The target was the NEAT domain of hemin/hemoglobin-binding protein 1 from Listeria monocytogenes serovar 1/2a: LKDGTYSVDYTVIQGDSDSASMANDYFDKPATVTVNGGKSTVSLQVNHSKWITGLWVEGNAVSVTSKNASSDTRKVSFPVSTLSNPVNAKIKVDIDDDDLNYHHEYQIKLRFDEGSAKAL

The starting binder was an antibody Fv: VH: QVQLQESGPGLVKPSQTLSLTCSFSGFSLTDETSGVGWIRQPSGKGLEWLAHIYYNGNTSYNPSLKSRLTISKDTSKNQVSLKITSVTAADTAVYFCAREVIIRRTLDSWGQGTLVTVSS VL: DIQMTQSTSSLSASVGDRVTITCRASQSIKKDLNWYQQKPGKAVKLLIYWASKLQSGVPSRFSGSGSGTDYTLTISSLQQEDFATYFCQQYRGSPWTFGQGTKLEIK

Modelled complex:
């Protein structure tokens, strides 16, 4: 992709297969991708923000750029090494309702659909 | 294919303990994605959530009924049981079990229900 | 407890009609709401989760919307098989609570 800002569709897939992860539901579509000097930076919104206690892309914690408590969402930003292959990531889900105490990390990948890119 | 089936006594006398069993297939409580819940519906009335049990053995109970409820599981048999002590006519209902998908907080598969009548 | 109110207990409509069923929570539930369909003699079916997401295998004529305290289920073109009772359910707080149901009768 040439330098610019794009709307790009994506799917969150399992770390060990091409099947969609159940965590895919937490990620609002599409993402915004800014290409500058051949470097890609992704911005996207996560829903159920209270349950998502960690997100790492290519080993690095994402930057939180905004939060909205009333909609339980947050926006995150992170660099990616490529848009043409799935990008390794990890998400931590903590659901501390009453007696549930659910705590799980998911190995995932972000698969961008470069063909869906639309200049903004 | 997820399937759940309730079994119970049909008729229980007042003051006795009602025991219900949910047998299921297509998932296991060794899987950290699932729980099993019990919901009841008195004739011509709405649905009332009773309890959940999760893969890790944690339980959650409706506070209004908690002192009379016990939920338990047998993971190796794919069974979940519910006991309700000191029953009265108000406990007459159709009883359902259902699978919870934990990260969606949905009851995405239900049994067909079993009628329990409390009568002397 | 968070009370869920479905103000219409029964309604009648014809095949092809657009039908809207409403659900109101006694306090904000921040879209922590599911919709279920119940037919006589059948297992209860999940239709919509997180207020607006369509469950896999559910026809696209079903949709959900809402925020805060007010939520709706819409059937865009009613089919014969849509005769059922519809329940909303909140999971924002314990206990989980259901609306009392809206029975949809097809003329």

At the site, heavy-chain CDR-H3 lay against target Met22, Tyr26, Trp51, Leu100 and Tyr102, its arginines paired with target Asp25 and Asp97. The other heavy-chain loops followed the target from Asp99 to His104, while light-chain contacts included target Asn47, His48 and Lys50.

Numbering is sequential along each chain. All structures and effects on binding were computational predictions, not measurements. Each step edited the best design so far, called the parent.

## Step 1: N58Q, K30I, D32N

With heavy-chain N58Q and light-chain K30I and D32N swapped in, the Fv ended up a stronger predicted binder and became the parent. Heavy-chain Gln58, a methylene longer, hydrogen-bonded to the target backbone at Asn101 instead of Asp99 and Leu100. Light-chain Ile30 settled against target Ser71, while light-chain Asn32 gave up a salt bridge to target Lys50. No edit could be credited alone.

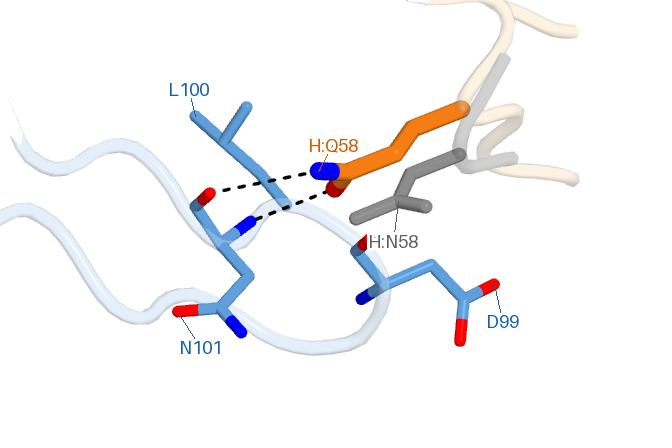
Heavy-chain N58Q near target Asp99, Leu100 and Asn101, with the old side chain gray, the new one orange and the target blue. Each close-up shows one of several predicted models, with close polar atoms joined by dashes; the description keeps to bonds found in a majority of the models.

## Step 2: E32D, I103L

Once heavy-chain E32D and I103L were introduced, the modelled interaction strengthened, and both were kept. The shorter acid still hydrogen-bonded to target His104. Leucine, like isoleucine, lay against target Met22, Tyr102 and Tyr106, its backbone bonded to Tyr26. Its different branching may have suited this hydrophobic pocket, though the contacts hardly changed.

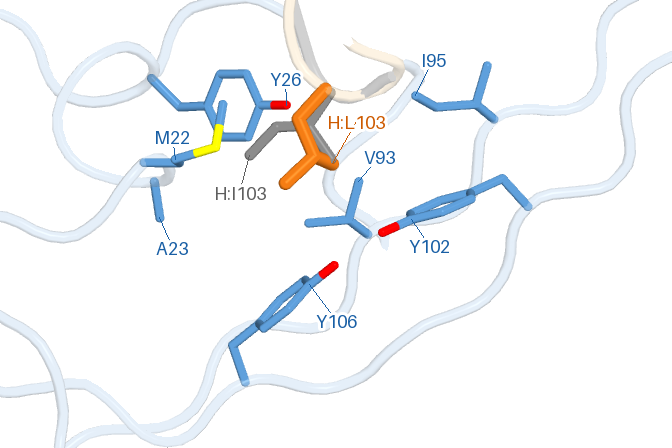
Heavy-chain I103L among target Met22, Tyr26, Tyr102 and Tyr106.

## Step 3: S60Y

Predicted affinity for heavy-chain S60Y was slightly improved, and the edit was carried forward. In CDR-H2, serine had only grazed target Asp99, whereas the larger ring rested on Asp98 and Asp99. Heavy-chain Arg105 also gained a salt bridge to target Asp99 and contact with Leu100.

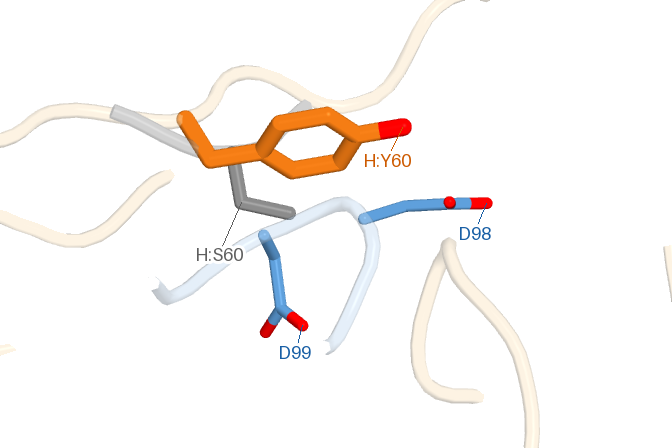
Heavy-chain S60Y beside target Asp98 and Asp99.

## Step 4: Y60A, R92E

With heavy-chain Y60A and light-chain R92E, predicted binding came out weaker than for the parent, which was retained. The contacts gained with the tyrosine largely disappeared. Light-chain Glu92 turned a like-charge encounter with target Lys50 into a salt bridge, but that attractive pairing brought no net benefit.

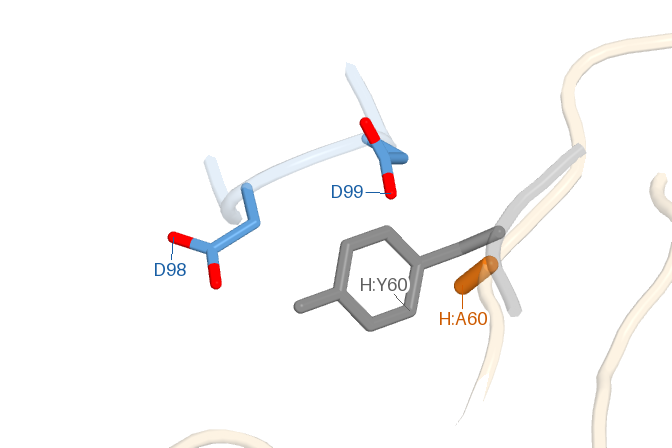
Heavy-chain Y60A beside target Asp98 and Asp99.

## Step 5: Y55S

Swapping in heavy-chain Y55S left predicted binding about level with the parent, so it was not kept. This CDR-H2 position lost its contact with target Tyr102, but heavy-chain Asp32 now packed there and heavy-chain Tyr60 hydrogen-bonded to target Asn101, perhaps compensating.

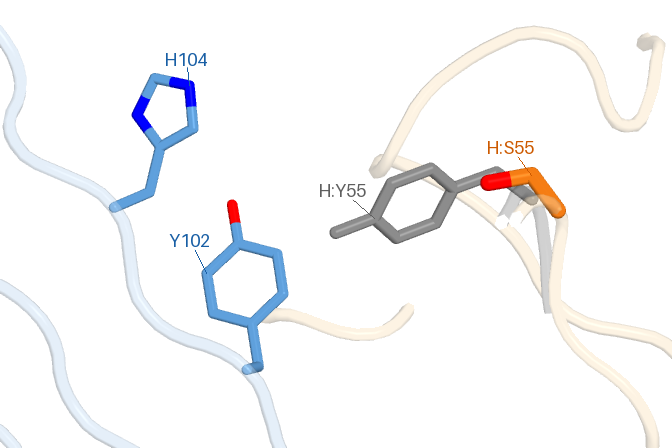
Heavy-chain Y55S near target Tyr102 and His104.

## Step 6: L103G, R105I, S94Y

Once heavy-chain L103G and R105I and light-chain S94Y were introduced, the predicted interaction weakened sharply, and the parent stood. The Fv could not be placed reliably, so its new contacts were unknown. Glycine removed the pocket-filling side chain, and isoleucine could not replace the arginine's salt bridges to target Asp97 and Asp99; both were plausible costs.

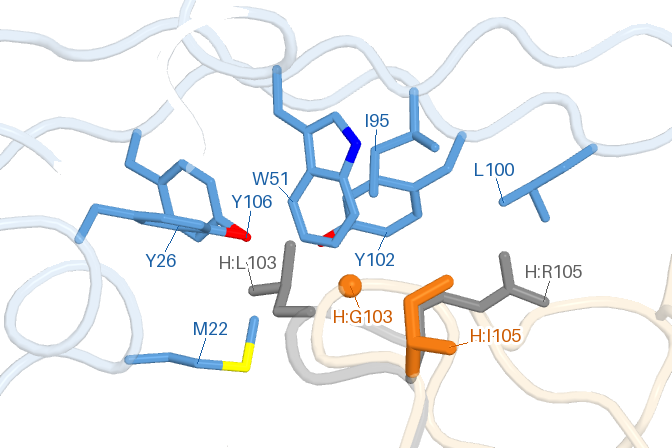
Heavy-chain L103G and R105I with target Met22, Trp51, Leu100 and Tyr102.

## Step 7: D32M, I30L

Computed affinity for heavy-chain D32M with light-chain I30L was compromised, and neither was kept. Methionine lay against target His104 and Tyr106 but lost the aspartate's hydrogen bond to His104. The leucine lost even glancing contact with the target's Ala69 to Asp72 stretch. Either loss could have mattered.

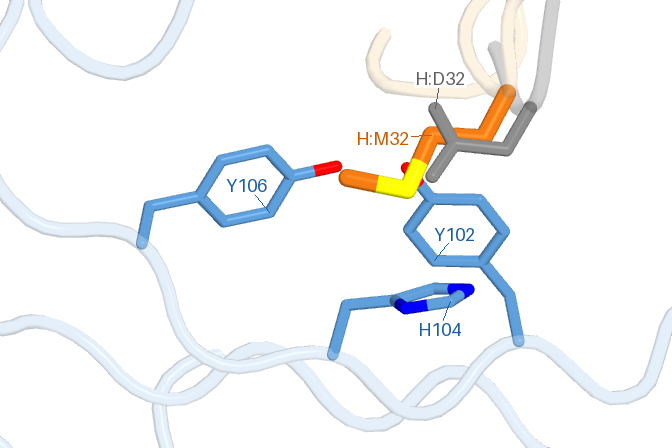
Heavy-chain D32M near target Tyr102, His104 and Tyr106.

## Step 8: Y60S, L103M

With heavy-chain Y60S and L103M, modelled binding came out about equal to the parent, which stayed. Methionine preserved the leucine's contacts and added target Ala23 and Tyr26 as packing partners, suggesting that the pocket accepted a flexible hydrophobe. The serine hydrogen-bonded to the backbone of target Asp98.

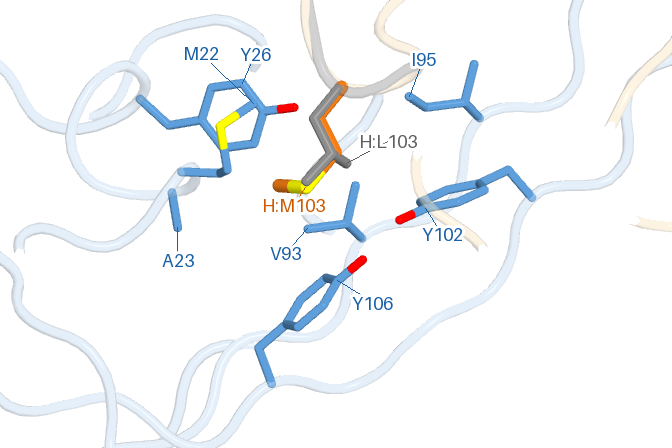
Heavy-chain L103M among target Met22, Ala23, Tyr26, Tyr102 and Tyr106.

## Step 9: L103Y

Swapping in heavy-chain L103Y made a far weaker predicted binder, which was set aside. Tyrosine kept contact with target Met22 and the backbone bond to target Tyr26, but lost Tyr102 and Tyr106. Heavy-chain Asp32 and Tyr55 also lost contacts with target Tyr102. The rigid ring was probably too bulky to seat, disturbing the neighbouring loops.

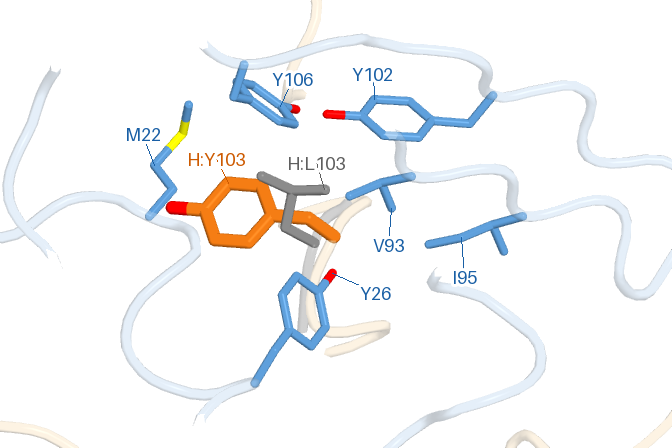
Heavy-chain L103Y among target Met22, Tyr26, Tyr102 and Tyr106.

## Step 10: S34T, Y60A, K31N

Once heavy-chain S34T and Y60A and light-chain K31N were introduced, the computed interaction strengthened slightly, giving a new parent. The threonine made no lasting target contact, the alanine still met target Asp99, and the asparagine brushed target Ser71. This hardly explained the gain, but tolerance of alanine made light-chain R92E the likelier liability in step 4.

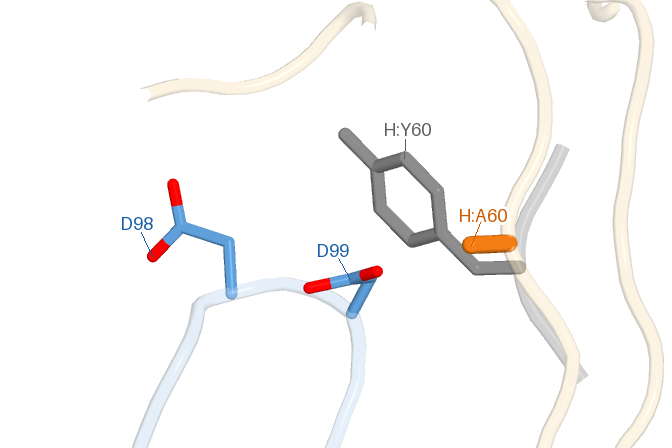
Heavy-chain Y60A next to target Asp98 and Asp99.

## Step 11: Y54S, I102M, W50H

Predicted affinity for heavy-chain Y54S and I102M with light-chain W50H was severely compromised, and all were dropped. The serine scarcely reached target Leu100, which the methionine now contacted. The histidine still met target Asn47 and His48, though with a smaller ring. Heavy-chain Arg105 lost target Asp99 and Leu100, so the cost may have been partly indirect.

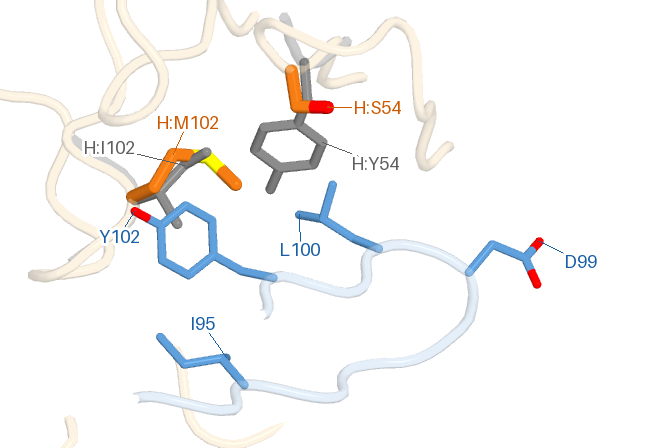
Heavy-chain I102M and Y54S near target Ile95, Asp99, Leu100 and Tyr102.

## Step 12: Y55V, I102W, N31R

With heavy-chain Y55V and I102W and light-chain N31R, predicted binding came out far weaker than for the parent, which stood. The valine lost target Tyr102, the tryptophan added target Leu100, and the arginine lay against target Ser71. Heavy-chain Leu103 lost target Tyr106. Since serine had been tolerated at heavy-chain 55, crowding by the indole was a reasonable suspect.

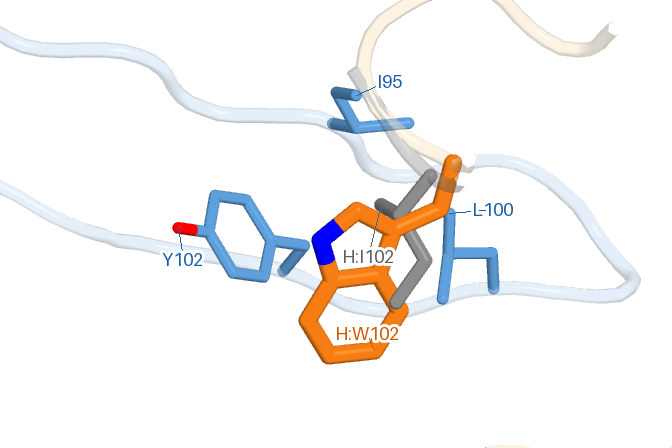
Heavy-chain I102W near target Ile95, Leu100 and Tyr102.

## Step 13: D32E, Q58N

Swapping in heavy-chain D32E and Q58N left modelled binding much like the parent's, and neither was kept. Both restored starting residues, with glutamate hydrogen-bonding to target His104 and asparagine to the target backbone at Asp99 and Leu100. By inference, the early gains owed more to the light-chain edits and heavy-chain I103L.

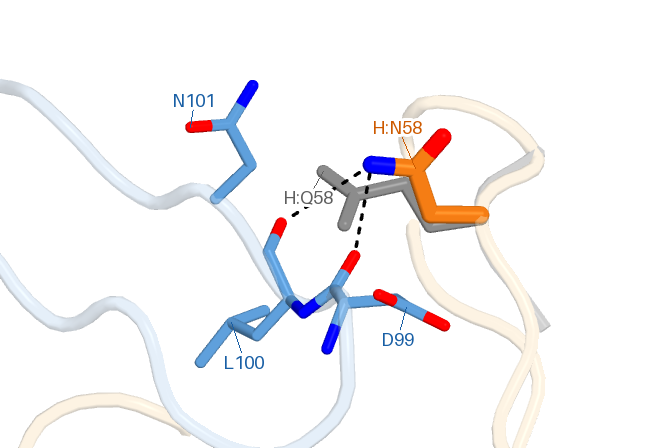
Heavy-chain Q58N near target Asp99, Leu100 and Asn101.

## Step 14: D32T, Y55L, W50T

Once heavy-chain D32T and Y55L and light-chain W50T were introduced, the predicted interaction weakened greatly, and the parent remained. Heavy-chain Thr32 lost the hydrogen bonds to target Tyr102 and His104, and heavy-chain Leu55 no longer held Tyr102. Light-chain Thr50 kept target His48 but not Asn47. These losses may have added up.

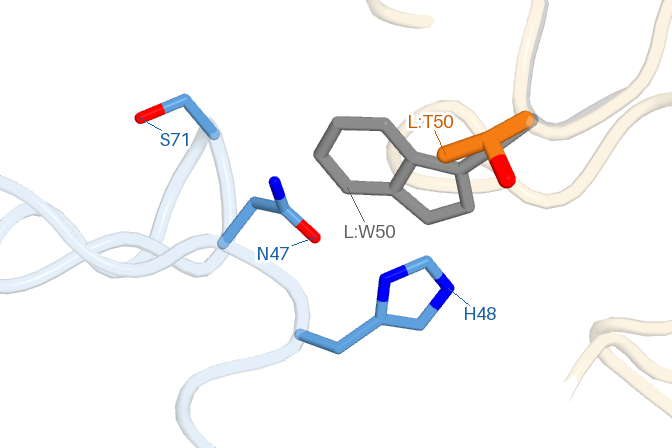
Light-chain W50T near target Asn47, His48 and Ser71.

## Step 15: R105E, W50Q

Computed affinity for heavy-chain R105E with light-chain W50Q was badly compromised, and both were discarded. The glutamate still touched target Trp51 but lost the salt bridges to Asp97 and Asp99, which probably repelled it. The glutamine traded aromatic packing against target Asn47 and His48 for a hydrogen bond to Asn47.

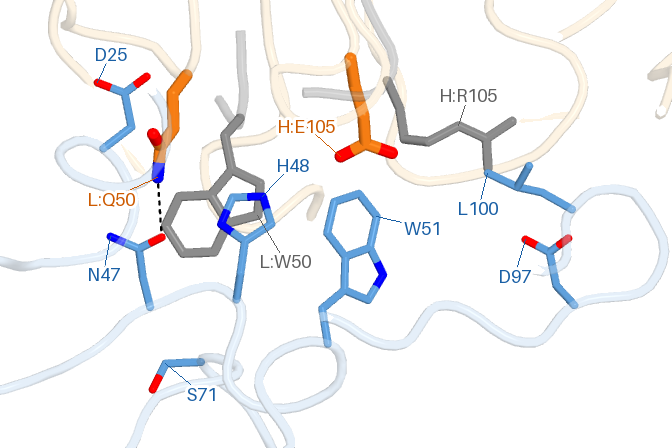
Heavy-chain R105E and light-chain W50Q with target Asn47, His48, Trp51 and Asp97.

## Step 16: Y54A, W96H

With heavy-chain Y54A and light-chain W96H, predicted binding came out about equal to the parent, which was retained. The alanine nearly lost target Leu100, while the histidine gained packing and a hydrogen bond with target Asp99. Either the tyrosine mattered little or the new contacts offset its removal.

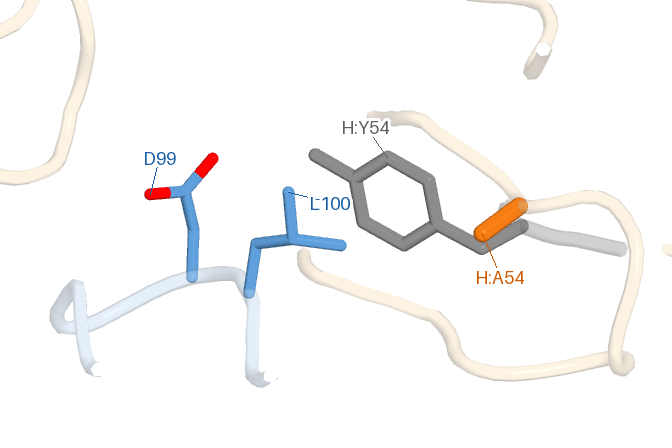
Heavy-chain Y54A near target Asp99 and Leu100.

## Step 17: L103Y, W50S, K53Y

Swapping in heavy-chain L103Y and light-chain W50S and K53Y gave a far weaker predicted binder, which was not kept. Heavy-chain Tyr103 again lost target Tyr102 and Tyr106. Light-chain Ser50 hydrogen-bonded to target His48, and light-chain Tyr53 exchanged a bond to the target's Asp25 backbone for bonds to Asp28 and Asn47. These polar contacts apparently could not repay the lost packing.

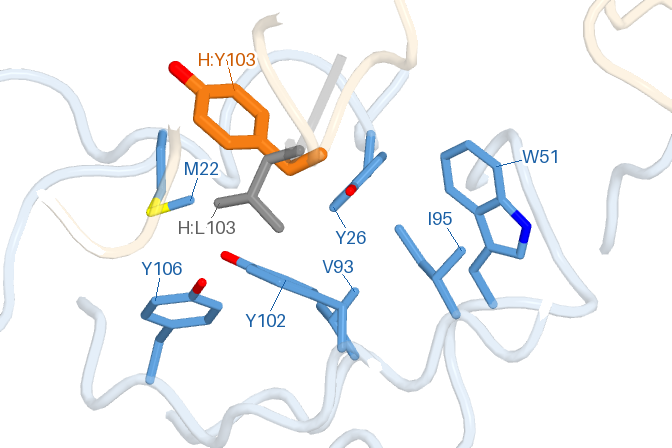
Heavy-chain L103Y among target Met22, Tyr26, Trp51, Tyr102 and Tyr106.

## The design and the site

The best design came from step 10 and was predicted to bind far better than the start: VH: QVQLQESGPGLVKPSQTLSLTCSFSGFSLTDDTTGVGWIRQPSGKGLEWLAHIYYNGQTAYNPSLKSRLTISKDTSKNQVSLKITSVTAADTAVYFCAREVILRRTLDSWGQGTLVTVSS VL: DIQMTQSTSSLSASVGDRVTITCRASQSIINNLNWYQQKPGKAVKLLIYWASKLQSGVPSRFSGSGSGTDYTLTISSLQQEDFATYFCQQYRGSPWTFGQGTKLEIK

It carried heavy-chain E32D, S34T, N58Q, S60A and I103L, with light-chain K30I, K31N and D32N.

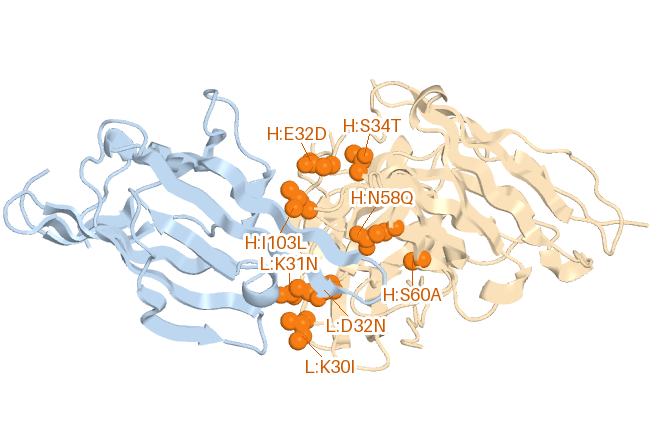
The final complex, with the target pale blue, the binder pale orange and side chains differing from the start as orange spheres.

The predictions most clearly favored a medium-sized, nonaromatic hydrophobe at heavy-chain 103, leucine or perhaps methionine, against target Met22, Tyr102 and Tyr106. Tyrosine there was very costly on its own. They also favored heavy-chain Arg105 facing target Asp97 and Asp99, heavy-chain Ile102 on target Tyr102, light-chain Trp50 across target Asn47 and His48, and an acid at heavy-chain 32 for target His104, although these positions were only edited in combinations. Heavy-chain Arg104 and light-chain Tyr49 held target Asp25 but were never varied.

Heavy-chain 54, 55, 58 and 60 appeared more forgiving. The models argued against enlarging the CDR-H3 hydrophobes into aromatics, putting an acid beside the target's aspartates, or shrinking light-chain Trp50, and they showed no need for a salt bridge to target Lys50.